# Minibinder mutants against a PCI domain-containing protein

The target was a PCI domain-containing protein from Mesangiospermae.

Target sequence: MDIEQRQAELIDHFVKQASNQKGAALGSVIVEATSQPSLFAFSEILAVPNIAEFEGTENSKYLDMLRLFAHGTWSDYKNNAGHLPQLVPDQVLKLKQLTVLTLAETNKVLPYDELMEELDVTNVRELEDFLINECMYTGIVRGKLDQLRRCFEVCTVLVRL

Starting binder sequence: SIEEVKRIIEQIERLERQLEFAQDLRDNTEDQIQEEYEHGEESGIGDPQLLINLKANLQRLKADIARLKRQIAEKKGELAAAIAAL

Backbone model:
């Protein structure tokens, strides 16, 4: 409930920082923003005109990275990793959280097999640990773990993308 | 400070929401264990690996609940001290 207020504050902060930076400094702002634990919506930051100036330059990989975090999934990153900056651990975590949010927006029931494939998780215990610790305890989604039916049933998506 | 008191209250509220969720997951896991026992009696064939996994989740959730209760009690003590310092 406060996560939406914190997001708004972080969005304002990073829009201001991006508006005042260029080149490598702006690339660093993008990495910092996509590493933020409480920030999940990136479309407003992506709309900052300074970021569009990366198009067609050697820094276009940072523009593509921000597009990935605004609209993409972990699978999208894997399919395009050669054209993107290497993600730091906090960014990998963020992108996997965003992947769960993206799937949960359109599906009330998420089969474990699909989640494990989308998240590169090799067993149910690891998947459930991620859903509990990194998705539910962090407050981005609420749901039920159903090992009998091998699915995650989404009750509430707590963060809007 | 008043800012410190507000920060501690927010921490307690976050922990209490986590505790509620952990308790719901614990109850749901207990229901699934009971459902699997009933299915095994009905069919004559249980699923031992599923029960092992469910029982491991149950133990993990019980540990989470105990940890969260300790953290809440500790933070409530810190809150009382911060209020007294005003």
């Amino acid at each position: 409930m406060d996560i939406e207020q914190r997001q708004a504050e972080l969005i304002d902060h990073f829009v201001k920082q991006a508006s005042n930076q260029k080149g490598a400094a702006l690339g660093s702002v993008i990495v910092e923003a996509t590493s933020q634990p409480s920030l999940f919506a990136f479309s407003e930051i992506l709309a900052v005109p300074n970021i569009a100036e990366f198009e067609g330059t050697e820094n276009s990989k940072y523009l593509d990275m921000l597009r990935l975090f605004a609209h993409g999934t972990w699978s999208d990153y894997k399919n395009n990793a050669g054209h993107l900056p290497q993600l730091v651990p906090d960014q990998v975590l963020k992108l996997k959280q965003l992947t769960v949010l993206t799937l949960a927006e359109t599906n009330k029931v998420l089969p474990y097999d699909e989640l494990m494939e989308e998240l590169d998780v090799t067993n149910v215990r690891e998947l459930e640990d991620f859903l509990i610790n990194e998705c539910m305890y962090t407050g981005i989604v609420r749901g039920k773990l159903d090992q009998l039916r091998r699915c995650f049933e989404v009750c509430t998506v707590l963060v809007r993308l | 400070s008043i800012e410190e008191v507000k920060r501690i209250i927010e921490q307690i509220e976050r922990l209490e929401r986590q505790l509620e969720f952990a308790q719901d997951l614990r109850d749901n896991t207990e229901d699934q264990i009971q459902e699997e026992y009933e299915h095994g009696e009905e069919s004559g064939i249980g699923d031992p690996q599923l029960l092992i996994n469910l029982k491991a989740n149950l133990q993990r959730l019980k540990a989470d609940i105990a940890r969260l209760k300790r953290q809440i009690a500790e933070k409530k003590g810190e809150l009382a001290a911060a209020i007294a310092a005003l």

All structures and binding effects below were computed predictions, not experimental findings.

## The middle of the binder helices

The first mutant combined R60Y and R67I on binder helix 2, and it was predicted to be a far looser binder than the starting design, which served as the reference. R60 had formed a salt bridge with target D129, hydrogen-bonded to N133 and rested against I132, whereas R67 had only grazed Y137. The mutant could not be placed reliably on the target. Losing the positive charge beside D129 was a plausible cause, although neither mutation was tested alone.

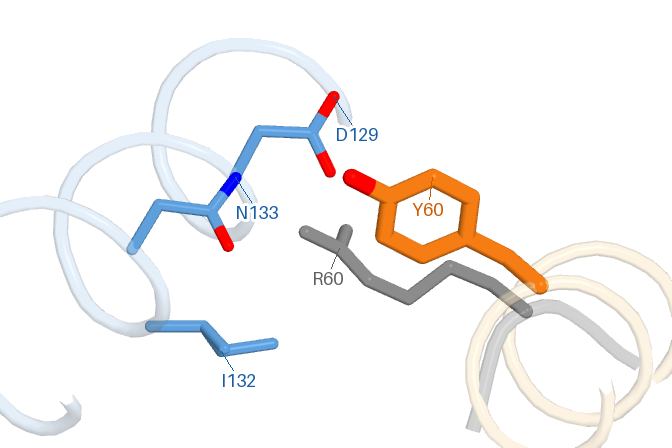
R60Y laid onto the earlier pose, with the old side chain in gray, the new one in orange and target D129, I132 and N133 in blue. Only one of the repeated predictions is pictured each time, with dashes for its possible hydrogen bonds; the description keeps to bonds found in a majority of the models.

The A22L and Q49E mutant bound far less tightly than the reference in the prediction. A22, on helix 1, had sat against target Y137, while binder Q49 had no lasting partner. No dependable binding geometry emerged. Leucine may have been too large for the space beside Y137, but an effect of the added negative charge could not be excluded.

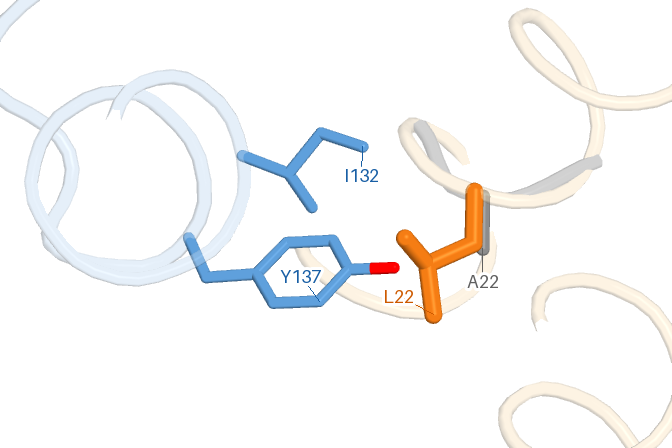
A22L laid onto the earlier pose, with target I132 and Y137.

Next to the reference, the mutant carrying L25F, N28S and R60E was predicted to bind far worse. Binder L25 had leaned on target M136, and N28 had hydrogen-bonded to the backbone of target L145. The mutant's placement was too uncertain to assign new contacts. Glutamate at position 60 would probably have been repelled by target D129, though the other mutations could also have contributed. The starting design remained the reference.

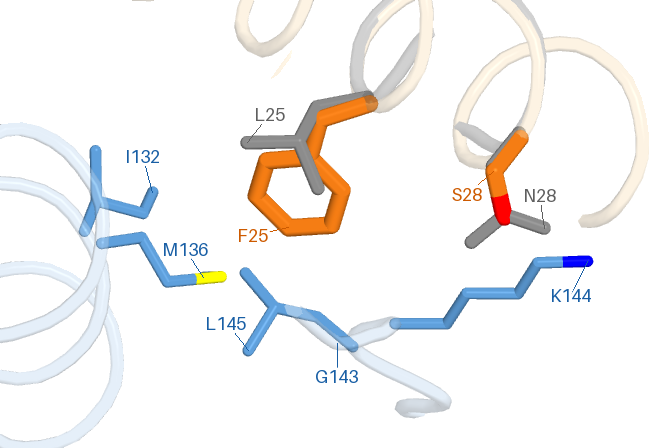
L25F and N28S laid onto the earlier pose, with target I132, M136, G143, K144 and L145.

## Helix 2 and the target loop at Q147 and L148

With N57L, the binder was expected to bind far more tightly. The asparagine had hydrogen-bonded to target E128, whereas the leucine made only light contact with E128, I132, L145 and Q147. These contacts did not fully explain so large a gain. A nonpolar side chain may have suited the neighborhood of I132 and L145 better than an amide, which is costly to remove from water. This mutant became the reference.

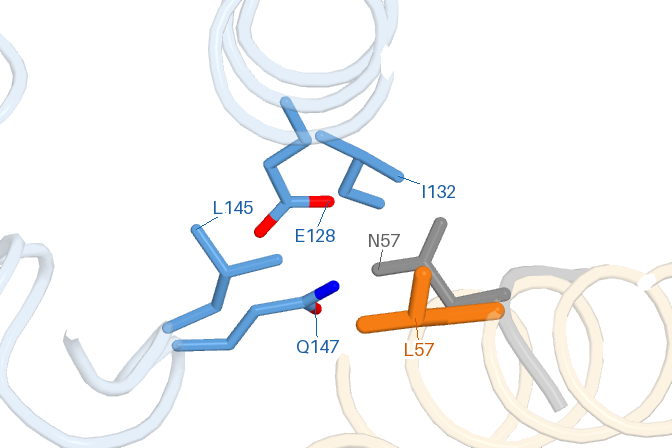
N57L with target E128, I132, L145 and Q147.

Predicted binding after L54F was worse than that of the reference. Binder L54 had lain against target Q147, and the phenylalanine reached both Q147 and L148. The wider contact did not account for the loss, though the rigid ring may have fitted this loop less comfortably. L54 was kept.

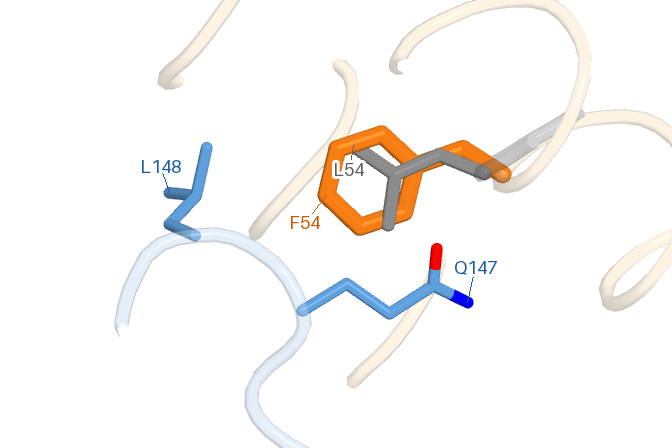
L54F with target Q147 and L148.

When the binder took on L50Q, the computed result was a loss of binding. L50 had nestled against target Q147 and L148. The glutamine still met L148 and formed a hydrogen bond to the Q147 backbone, which apparently did not repay the loss of nonpolar surface. As at position 57, leucine was favored over a hydrogen-bonding amide, and L50 stayed.

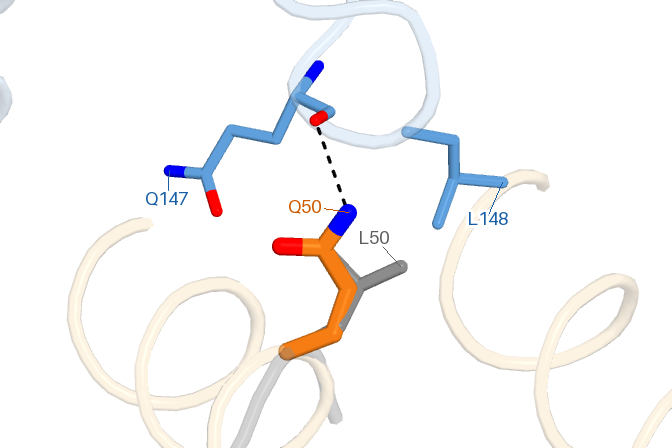
L50Q with target Q147 and L148.

L54T, R60K and D64V were evaluated together, giving a far looser predicted binder than the reference. The binder settled in a different pose, and T54 lost the leucine's contact with target Q147. K60 only brushed target E128 and Q147, in place of the arginine's interactions with D129, I132 and N133. V64 gave up the aspartate's hydrogen bond and packing with target Y137 for faint contacts with D129, I132 and N133. Keeping a positive charge at position 60 was not enough in this combination, and the mutant was dropped.

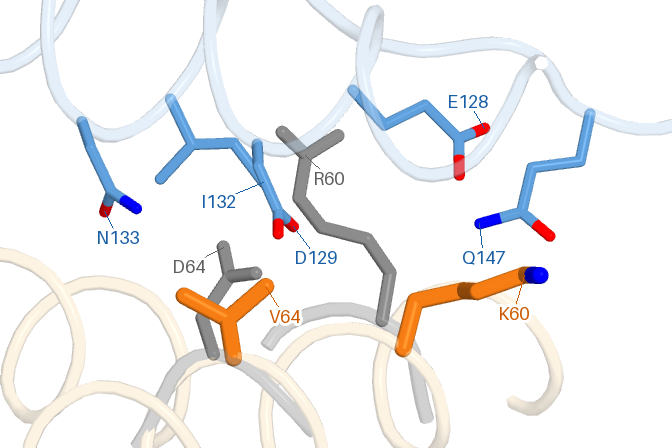
R60K and D64V, with the old binder laid onto the new pose beside target E128, D129, I132, N133 and Q147.

The E36W, L50Y and D64F mutant was modelled as binding far less tightly than the reference. Binder E36 had skimmed target L148, L50 had covered Q147 and L148, and D64 had hydrogen-bonded to Y137. With the aromatic replacements, no trustworthy arrangement of the complex was found. Crowding or loss of the Y137 hydrogen bond could have been responsible. The reference was unchanged.

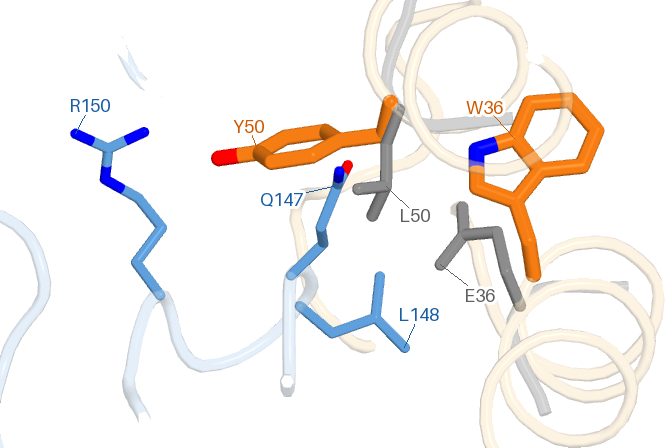
L50Y and E36W with target Q147, L148 and R150.

Compared with the reference, the D24H, N28D and L50G mutant was predicted to bind worse. H24 lost the aspartate's salt bridge to target R142, D28 retained only a trace of the asparagine's contact with K144, and G50 hardly reached L148 and R150. Elsewhere, binder E36 gained packing with target L148, N53 met Q147, and D47 formed a salt bridge with R150. Meanwhile, binder L25 lost its packing with target L145, as did Q32 and E35 with L148. The new contacts apparently did not make up for the old, and the mutant was set aside.

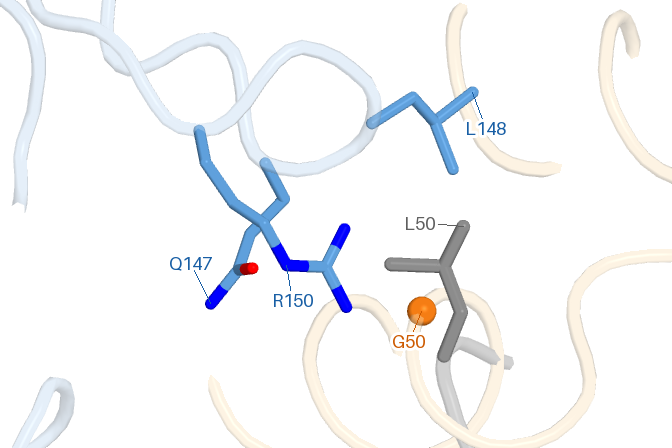
L50G with target Q147, L148 and R150.

## Helix 1 and the surroundings of target Y137

With F21Y and L68F, the binder was expected to bind more tightly. Binder F21 had touched target M136, Y137 and R142. The tyrosine kept M136 and R142 and added a hydrogen bond to the G143 backbone. On helix 2, F68 reached target Y137, where the leucine had made no stable contact. Either mutation could have supplied the gain, which came despite binder L25 losing contact with target L145. Both were carried into the new reference.

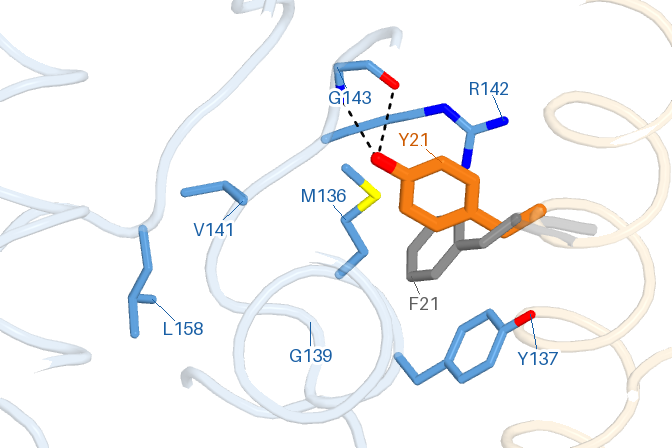
F21Y with nearby target residues, including M136, Y137, R142 and G143.

Computed binding after E10D was about on par with that of the reference. Binder E10 had rested against target M1, and the shorter aspartate hydrogen-bonded to the M1 backbone instead. The site seemed to accept either acid, and E10 was retained.

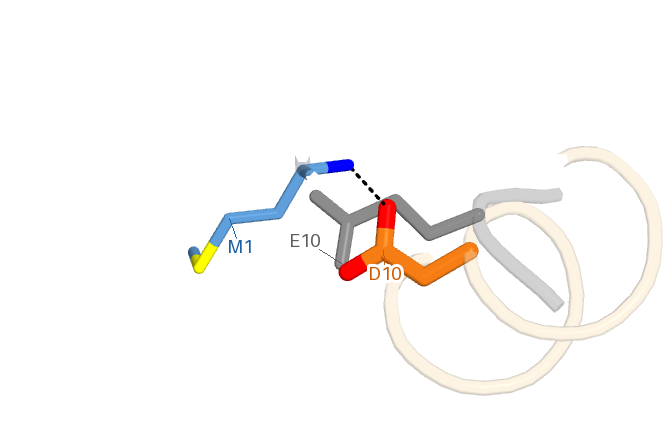
E10D with target M1.

Giving the binder E20D produced essentially no change in predicted binding. Both glutamate and aspartate formed a salt bridge with target R142, suggesting that side-chain length mattered little here. The reference kept E20.

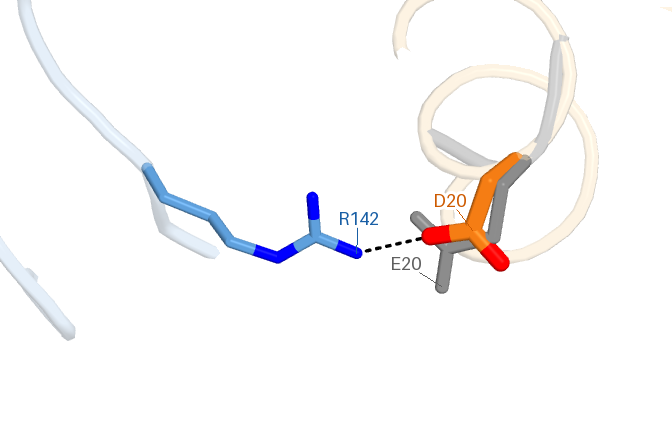
E20D with target R142.

The next mutation was F68Y, and the resulting binder was predicted to be looser than the reference. Both rings lay against target Y137, but the salt bridge between binder E20 and target R142 disappeared. The local contacts did not explain the result. The added hydroxyl may have been costly to bury or may have shifted the binder. F68 stayed.

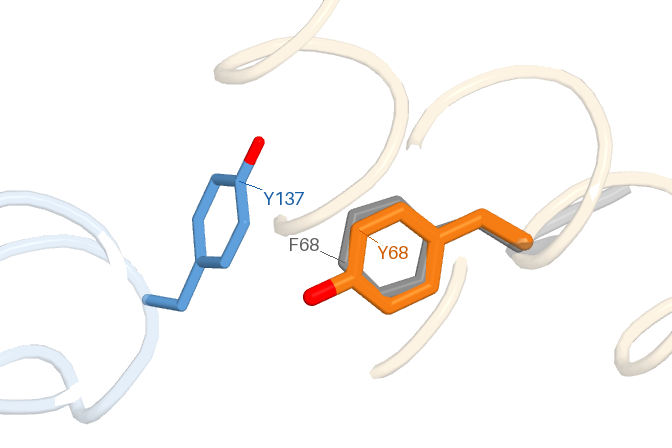
F68Y with target Y137.

The Y21I, E36W and S43L mutant bound more tightly than the reference in the prediction. I21 gave up the hydrogen bond to target G143 but fitted against M136, Y137 and R142. W36, like the glutamate before it, only grazed target L148, and position 43 had no persistent target contact in either form. Elsewhere, binder L25 regained target L145, L54 reached L148, and E35 formed a salt bridge with R149. Isoleucine may have let the helices seat better, but its effect was not isolated. This mutant became the reference.

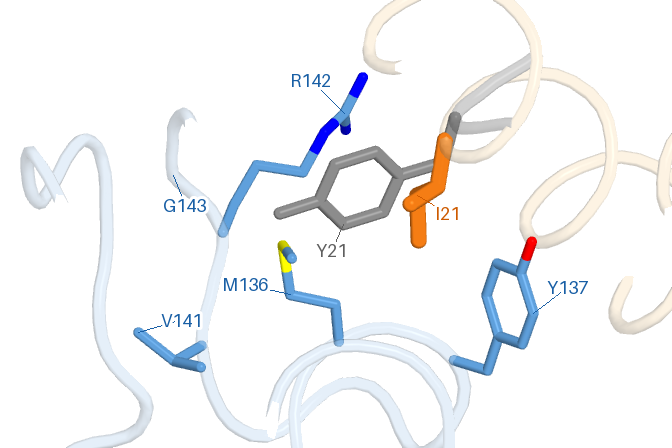
Y21I with target M136, Y137, V141, R142 and G143.

Next to the reference, the E10W, Q32H and L61G mutant was predicted to bind about equally well. W10 met target M1, as the glutamate had. H32 stayed against target D146 and L148 but lost the glutamine's hydrogen bonds to the L145 and Q147 backbone. G61 lost the leucine's slight contact with target I132 and Y137. Binder L25 also parted from target M136 and L145, and L54 from L148. The contacts did not explain why these losses cost so little, and the reference was retained.

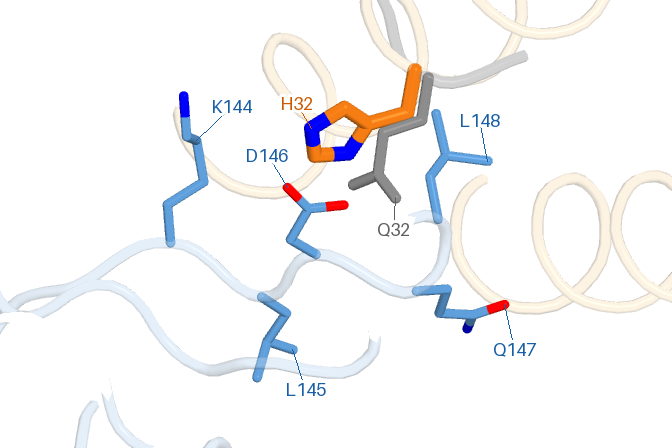
Q32H with target K144, L145, D146, Q147 and L148.

## The whole interface

The best design differed from the start by F21I, E36W, S43L, N57L and L68F. It was predicted to bind far better than the start, and its interface was modelled with confidence.

Final binder sequence: SIEEVKRIIEQIERLERQLEIAQDLRDNTEDQIQEWYEHGEELGIGDPQLLINLKALLQRLKADIARFKRQIAEKKGELAAAIAAL

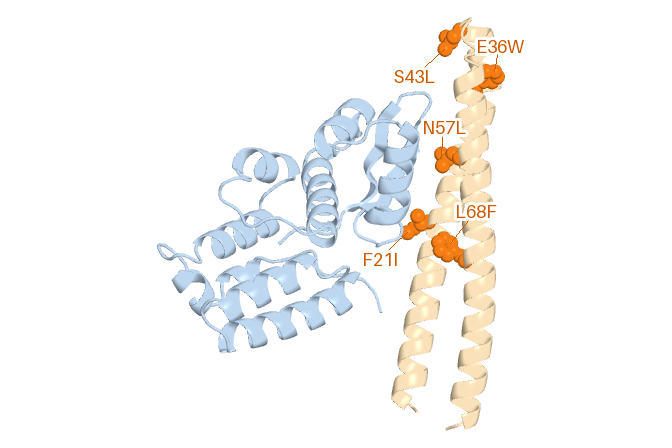
The final complex, with the target in pale blue, the binder in pale orange and side chains that differ from the start as orange spheres.

The predictions favored nonpolar side chains of moderate size around target I132, M136 and L145. Leucine at binder position 57 had the clearest support, alongside I21 and L25 in the best design. Target Y137 was met by binder Q18, the small A22, the hydrogen-bonding D64 and F68, where phenylalanine was preferred to tyrosine. Near target Q147 and L148, leucine was favored at positions 50 and 54, although L50 was not among the final contacts.

The favored design also matched the target's charges, pairing binder R60 with D129, E20 and D24 with R142, and E35 with R149. Binder N28 and Q32 hydrogen-bonded to the target backbone, though H32 was tolerated in one combination. Position 10 was permissive, and position 20 accepted either acid.

The predictions argued against an amide at position 50 or 57 and against phenylalanine at 54. Every mutant that enlarged A22 or replaced R60 or D64 was predicted to bind far worse, so those residues appeared safest left alone, although each was changed only alongside other mutations.